Researcher: The site on this DUF2267 domain-containing protein from Spartobacteria mixes acidic and basic side chains with hydrophobic ones, across helices and loops. A nanobody must bury some of that surface while compensating the polar groups it takes out of water.

The target is: MDTHQPEVFETTLQKTNIWLKQISDLLHWDDHQKAYHGLRAVLHALRDRLPVAEAAHLGAQLPMLVRGFYYDCWKPAGTPVKIKTTQEFYDVVRENFTADRNVNPMRLTEAVMTVLSTNISPSEVEKLRGIFPPHLREIWPASERTVDLSDLV

The starting nanobody, numbered sequentially along its chain, is: QVQLVESGGGLVQAGDSLRLACAASGIIDDIFFMGWFRQAPGKEREYIARILWPGTTTYYADSVKGRYTISRDNAKNTAYLQMNSLKPEDTANYYCAAALSLRATSRSSDYDYWGQGTQVTVSS

Structure prediction before any mutation:
Amino acid sequence: MDTHQPEVFETTLQKTNIWLKQISDLLHWDDHQKAYHGLRAVLHALRDRLPVAEAAHLGAQLPMLVRGFYYDCWKPAGTPVKIKTTQEFYDVVRENFTADRNVNPMRLTEAVMTVLSTNISPSEVEKLRGIFPPHLREIWPASERTVDLSDLV
Amino acid sequence: QVQLVESGGGLVQAGDSLRLACAASGIIDDIFFMGWFRQAPGKEREYIARILWPGTTTYYADSVKGRYTISRDNAKNTAYLQMNSLKPEDTANYYCAAALSLRATSRSSDYDYWGQGTQVTVSS
């Protein structure tokens, strides 16, 4: 076995590709690049709405490559942005996602948040959900209601 | 819009097996779950099972305790309910349902589209 490069490079690529496949399968997309843009768009909206410390805690739960583009272009001094309702959140997702203007941002958000919730600890999911006002919390399914996506690998 | 058409119902004897089918048509790419419910006369609609439409993840009501299997055929856009060891108390009108949310669970209000139902009658 040739181990001259860190195993984490292979692992983070594999984990990232699983996330993209799960999103693509859920949304009936055949384009992992489109899935990447969708994932990035929703994660940026989520990152920007969280207080800086909590955005950093979420980042610590992400695969290394996903964490990289989660932090990309971040302006922490302007965080959290003012988002109070699910519609406001979906408007930000639509602004961030320009790959296909026909995509429903609510469906994109639900797919991404479901994939996120299956890949971070249930206690972190509940802690982060608790930061949101009740109406905005609806973007993030409760951990006990998260569908098992393990067959979409 | 999504249309759901059930088939495969009928009159069977206790202990028999029966397979229901639910063919989906229309704008079906929005479906996340396909599910089965049943309703006996004078009773509330009862959750039976659901399947993650883009995958194979399945969930079942305790009341069918390993006797029922939900499955799908992607090529035919069809969900199936295999019912084994049927009992007279399984007699009901069986409905197929589709949910457009990944949050859908066992509540009928979670489901956005419904078939017209197919009758299953189990005689002793």

Modeller: All structures here are computed, and each effect reflects a model's assessment of the predicted interface, with nothing measured. Each variant is compared with the template, the best design so far.

Researcher: What does Thr57→Arg in the binder's CDR2 do?

Modeller: It gives a predicted loss. Thr57 hydrogen-bonds to target Asp151 and the backbone of Asp148. Arginine trades those bonds for salt bridges to both aspartates and a hydrogen bond to Ser150, while binder Asp29 loses its backbone bond to target His28. Exposed charge pairs may not repay that cost.

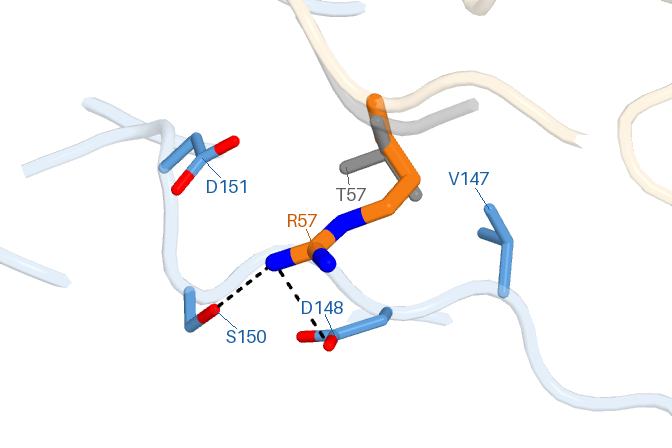
Thr57→Arg near target Asp148, Ser150 and Asp151, with the old side chain gray, the new one orange and target residues blue. In every panel, a dashed line is a polar contact in that particular model; some don't hold up in repeat predictions, and the text doesn't count them.

Researcher: And Gly55→Pro, in the same loop?

Modeller: A large predicted loss. Gly55 only grazes target Asp151 and Leu152, yet with proline the model cannot place the binder reliably. The loop may need glycine's backbone freedom or small size.

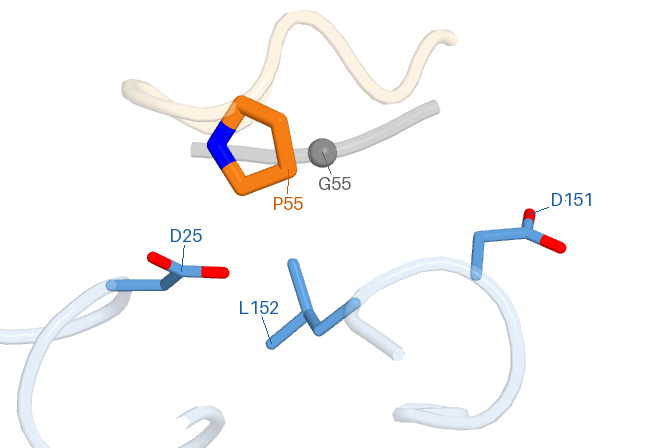
Gly55→Pro near target Asp25, Asp151 and Leu152.

Researcher: What about Asp29→Asn in CDR1?

Modeller: That is a predicted gain, and it becomes the template. Both residues rest against target His28, though asparagine lacks the backbone hydrogen bond to it. The contacts don't explain the gain; shedding a negative charge near an acid-rich surface might help.

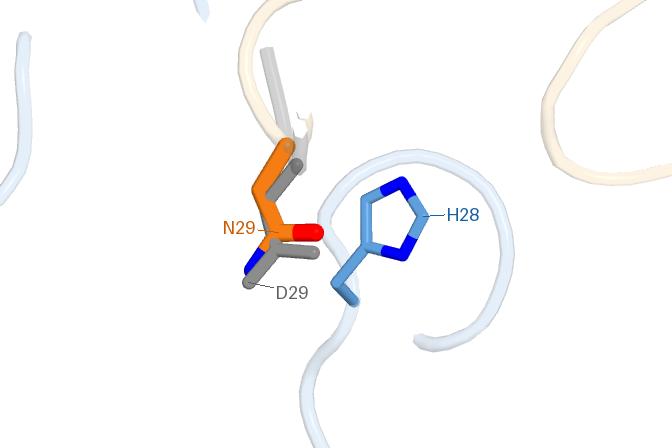
Asp29→Asn beside target His28.

Researcher: How does Thr57→Arg fare with Asn29 in place?

Modeller: The outcome is a predicted loss. Arginine lies against target Asp148 and forms a salt bridge with it, but threonine's hydrogen bonds to that residue's backbone and to Asp151 disappear. Here too, charge pairing seems not to cover the missing bonds.

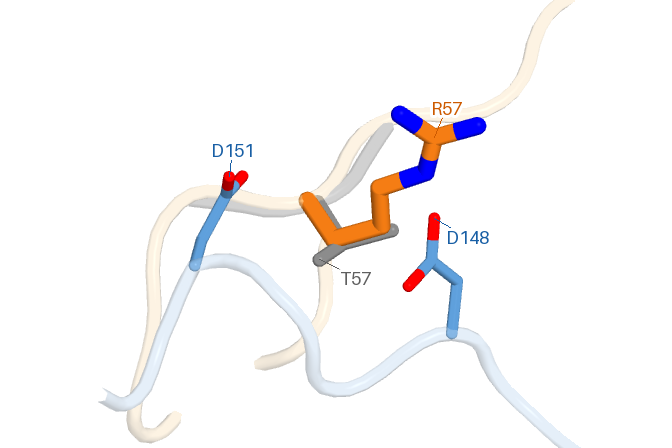
Thr57→Arg near target Asp148 and Asp151.

Researcher: What happens with Pro54→Asp in CDR2?

Modeller: It brings a large predicted loss. Pro54 sits against target Leu26, whereas the aspartate variant has no dependable pose. A rigid nonpolar ring probably suits that leucine better than a polar side chain does.

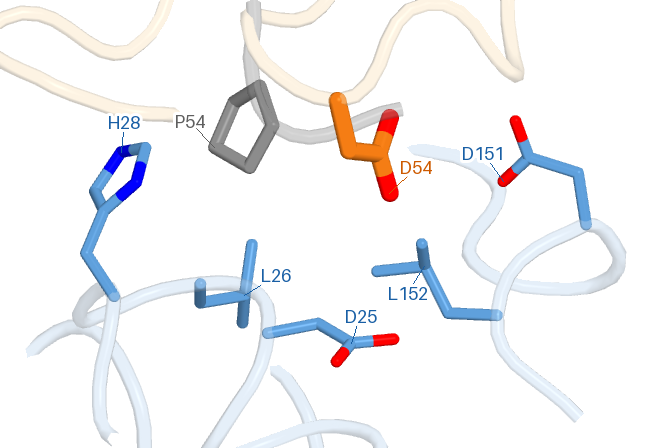
Pro54→Asp laid onto the template's pose, near target Asp25, Leu26 and His28.

Researcher: And Leu52→Met, also in CDR2?

Modeller: The predicted loss is large. Methionine keeps leucine's contact with target Val147 and reaches Leu149 too, but binder Tyr59 comes off Val147. Leucine's branched shape may matter, beyond simply being hydrophobic.

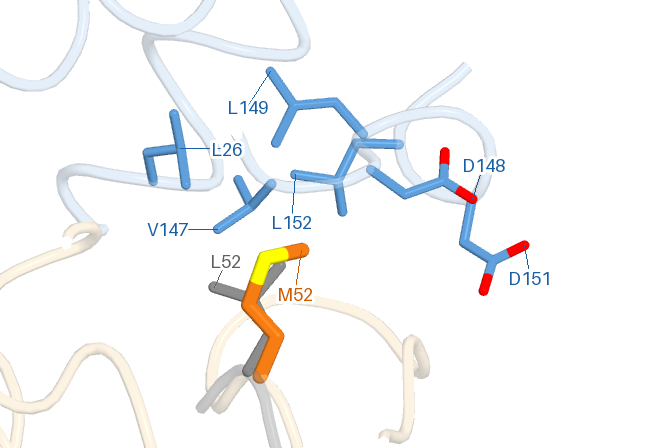
Leu52→Met near target Leu26, Val147 and Leu149.

Researcher: What follows from Phe33→Asn in CDR1?

Modeller: A large predicted loss follows. Phe33 covers part of target Val147, and with asparagine no reliable complex emerges. A small amide is presumably a poor replacement for that nonpolar face.

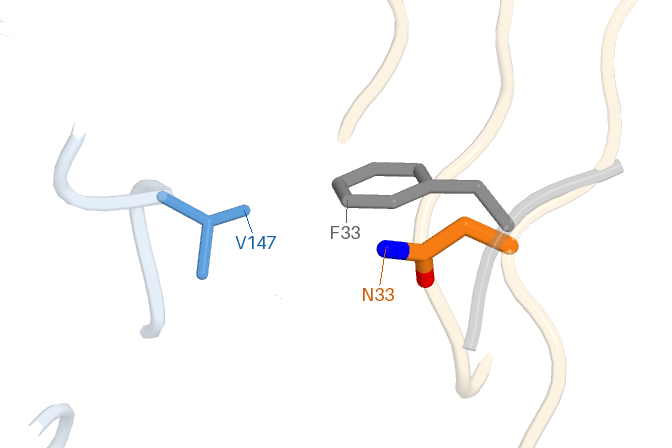
Phe33→Asn laid onto the template's pose, beside target Val147.

Researcher: What about the binder's own Arg107→Lys, in CDR3?

Modeller: The prediction is essentially unchanged, and the template stays. Arginine sits near the like charge of target Arg145, while lysine makes no consistent target contact. Neither appears to contribute much.

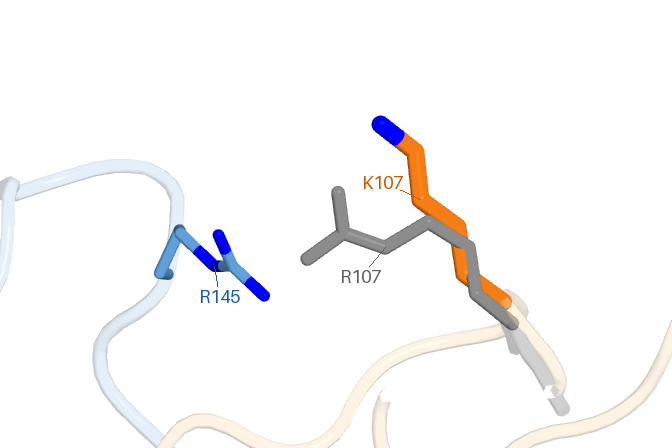
Binder Arg107→Lys near target Arg145.

Researcher: Suppose Asp30→Thr in CDR1 comes with Leu52→Gln and Gly55→Asn.

Modeller: Together they give a large predicted loss, with no trustworthy pose. In the template, Asp30 forms a salt bridge and backbone hydrogen bond with target Arg107, Leu52 touches Val147, and Gly55 skims Asp151 and Leu152. Removing a charge, making a nonpolar contact polar and replacing glycine could each hurt, so none can be singled out.

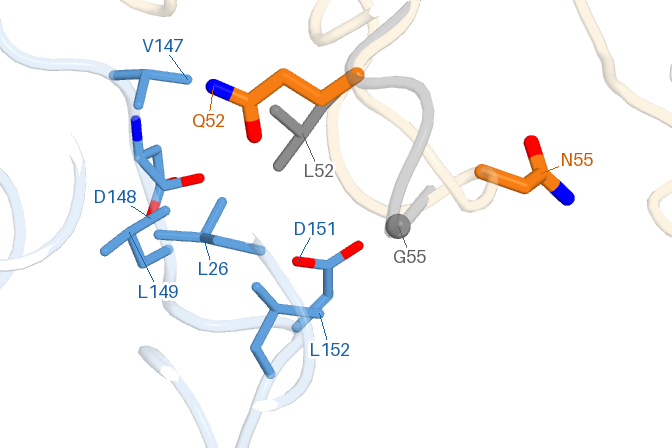
Leu52→Gln and Gly55→Asn laid onto the template's pose, near target Val147, Asp151 and Leu152.

Researcher: What does Leu102→Tyr in CDR3 do?

Modeller: It causes a large predicted loss. Leu102 nestles against target Leu26, Glu110 and Thr114, with its backbone hydrogen-bonded to Glu110. Tyrosine leaves the placement uncertain, perhaps because a ring is too bulky between these helical residues.

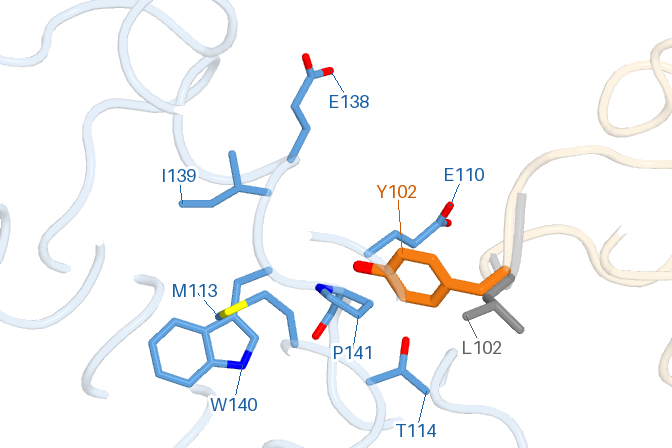
Leu102→Tyr laid onto the template's pose, near target Glu110, Met113 and Thr114.

Researcher: And Gly55→Tyr?

Modeller: This means a large predicted loss. Glycine's glancing contact with target Asp151 and Leu152 gives way to an unresolved binding position. As with proline, the loop may lack the room or the backbone geometry for a replacement.

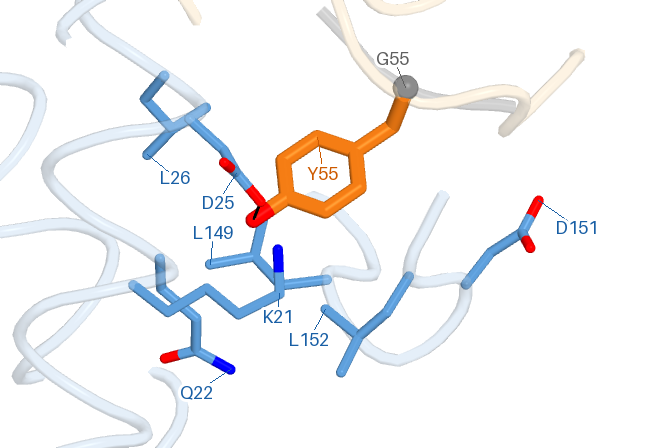
Gly55→Tyr near target Asp25, Leu26, Asp151 and Leu152.

Researcher: How about Arg103→Phe in CDR3?

Modeller: A large predicted gain makes this the new template. Arginine has a salt bridge with target Glu110 and a hydrogen bond to the Glu138 backbone. Phenylalanine gives up both and lies against Glu110 and Ile139, keeping the Pro141 contact and the backbone bond to Arg145. Binder Thr57 also picks up target Val147, and binder Leu102 picks up Ala111. This recess apparently favors a flat, nonpolar ring over a flexible charged chain.

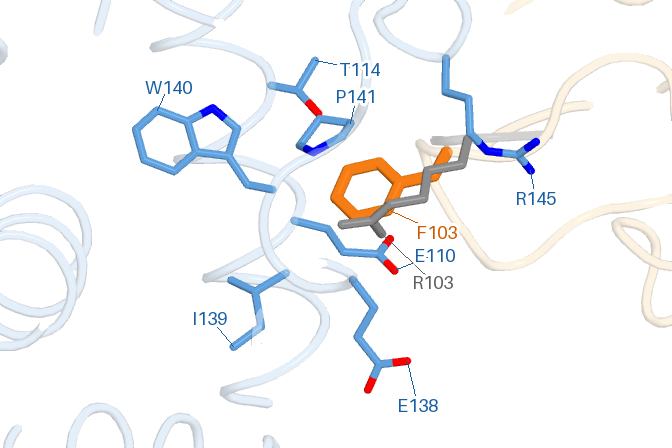
Arg103→Phe among target Glu110, Ile139, Pro141 and Arg145.

Researcher: What about Leu102→Phe next door?

Modeller: The model shows a large predicted loss. Leucine now touches target Leu26, Glu110 and Ala111 and keeps its backbone bond to Glu110, but phenylalanine yields no convincing pose. Since tyrosine fares similarly, the likely obstacle is the ring rather than the hydroxyl.

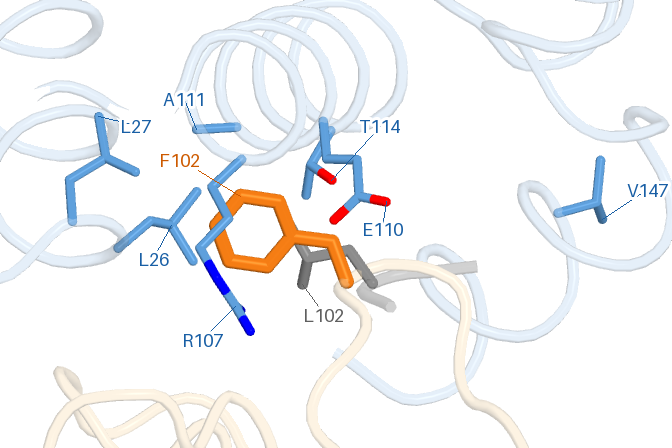
Leu102→Phe near target Leu26, Glu110, Ala111 and Thr114.

Researcher: Take Thr56→Ser, Thr57→Arg and Phe103→Tyr together.

Modeller: They produce a predicted gain, and all three enter the template. Ser56 preserves threonine's hydrogen bonds to target Asp151. Arg57 gives up the Val147 contact and two hydrogen bonds, but pairs with Asp148, bonds to Ser150 and, this time, retains the backbone bond to Asp151. Tyr103 keeps phenylalanine's contacts, adding packing against target Arg145 and a hydrogen bond to the Ile139 backbone. Elsewhere, binder Leu52 gains target Leu26, and binder Leu102 loses Ala111. No single edit can take the credit, and arginine may be helpful here or merely carried along.

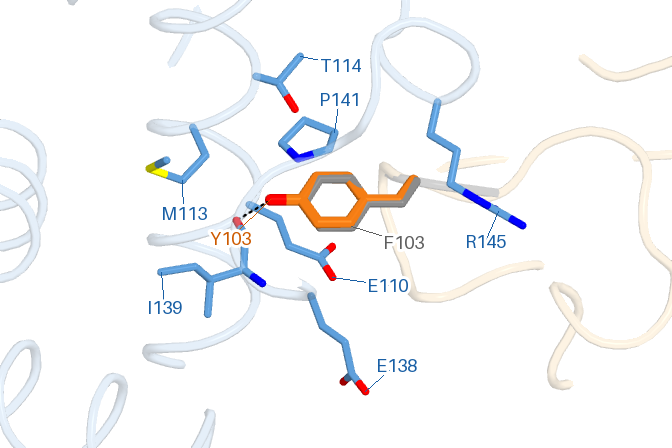
Phe103→Tyr among target Glu110, Ile139, Pro141 and Arg145.

Researcher: And Pro54→Gln with Gly55→Thr and Arg57→Tyr?

Modeller: That combination is a large predicted loss. Gln54 leaves target Leu26 to hydrogen-bond with His28, and Thr55 presses against Asp25 and Leu152. Tyr57 rests on Asp151 and Leu152, without arginine's salt bridge or hydrogen bonds. Binder Asp30 gains packing on target Arg107, but binder Asn29 loses His28 and Arg107, and binder Phe32 loses Leu26. The reshaped CDR2 seems to unsettle CDR1, though the edits' effects cannot be separated.

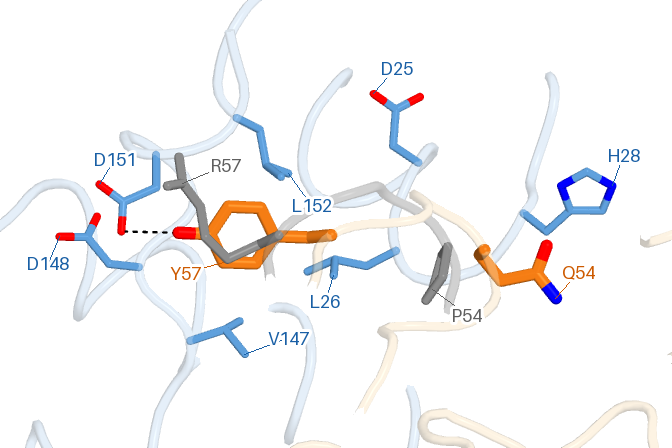
Arg57→Tyr and Pro54→Gln near target Leu26, His28, Asp148, Asp151 and Leu152.

Researcher: What does Tyr103→Lys do?

Modeller: It leads to a large predicted loss. Lysine keeps the target Pro141 contact and the backbone bond to Arg145, and bonds to the Glu138 backbone. However, the ring's packing on Glu110, Ile139 and Arg145 goes, as does its bond to Ile139. Binder Leu52 and Leu102 lose target Leu26 and Val147 respectively, though binder Asp30 gains packing on Arg107. Like arginine, lysine probably fills this recess less well than a ring.

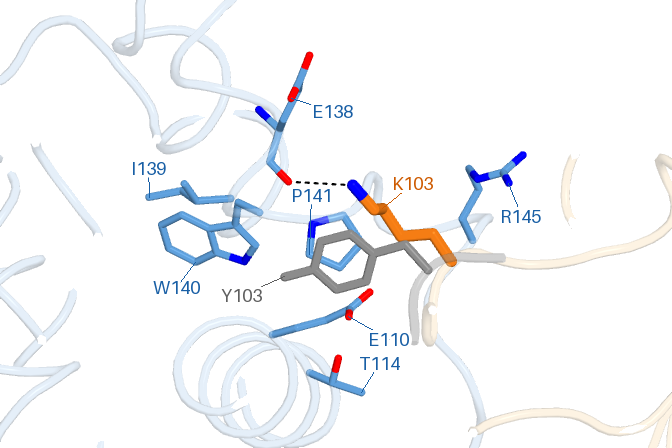
Tyr103→Lys among target Glu110, Glu138, Ile139 and Pro141.

Researcher: Which design comes out best overall?

Modeller: The template carrying Asp29→Asn, Thr56→Ser, Thr57→Arg and Arg103→Tyr. It is a large predicted gain over the start, with a confidently modelled interface.

Its sequence is: QVQLVESGGGLVQAGDSLRLACAASGIINDIFFMGWFRQAPGKEREYIARILWPGSRTYYADSVKGRYTISRDNAKNTAYLQMNSLKPEDTANYYCAAALSLYATSRSSDYDYWGQGTQVTVSS

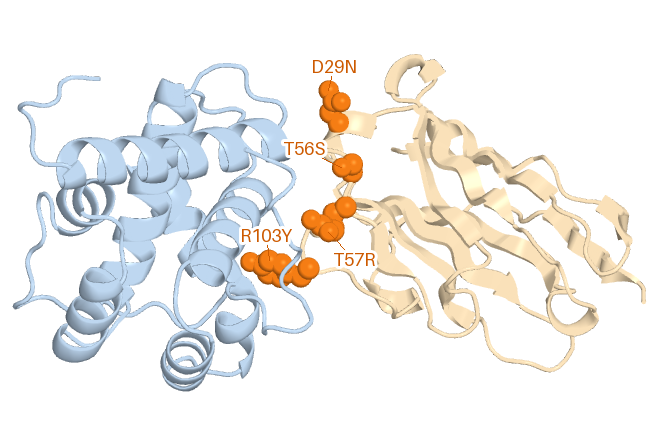
The whole final complex, with the target pale blue, the binder pale orange and side chains that differ from the start as orange spheres.

Researcher: So what does this target want from a binder?

Modeller: The predictions favor an aromatic ring at binder position 103, against target Glu110, Ile139 and Pro141, with leucine at 102. They favor nonpolar cover for target Leu26 and Val147, including binder Phe33, Leu52 and Pro54, and glycine at 55.

Around that core, the best design has Asn29 against target His28, Asp30 paired with target Arg107, and a small hydroxyl side chain at 56 bonding to target Asp151. Binder position 107 accepts arginine or lysine, while arginine at 57 appears in a gain only alongside other edits.

The predictions argue against rings at 102, long positive side chains at 103, polar replacements on the hydrophobic patch, and even methionine at 52. An available salt bridge is not reason enough to add a charge.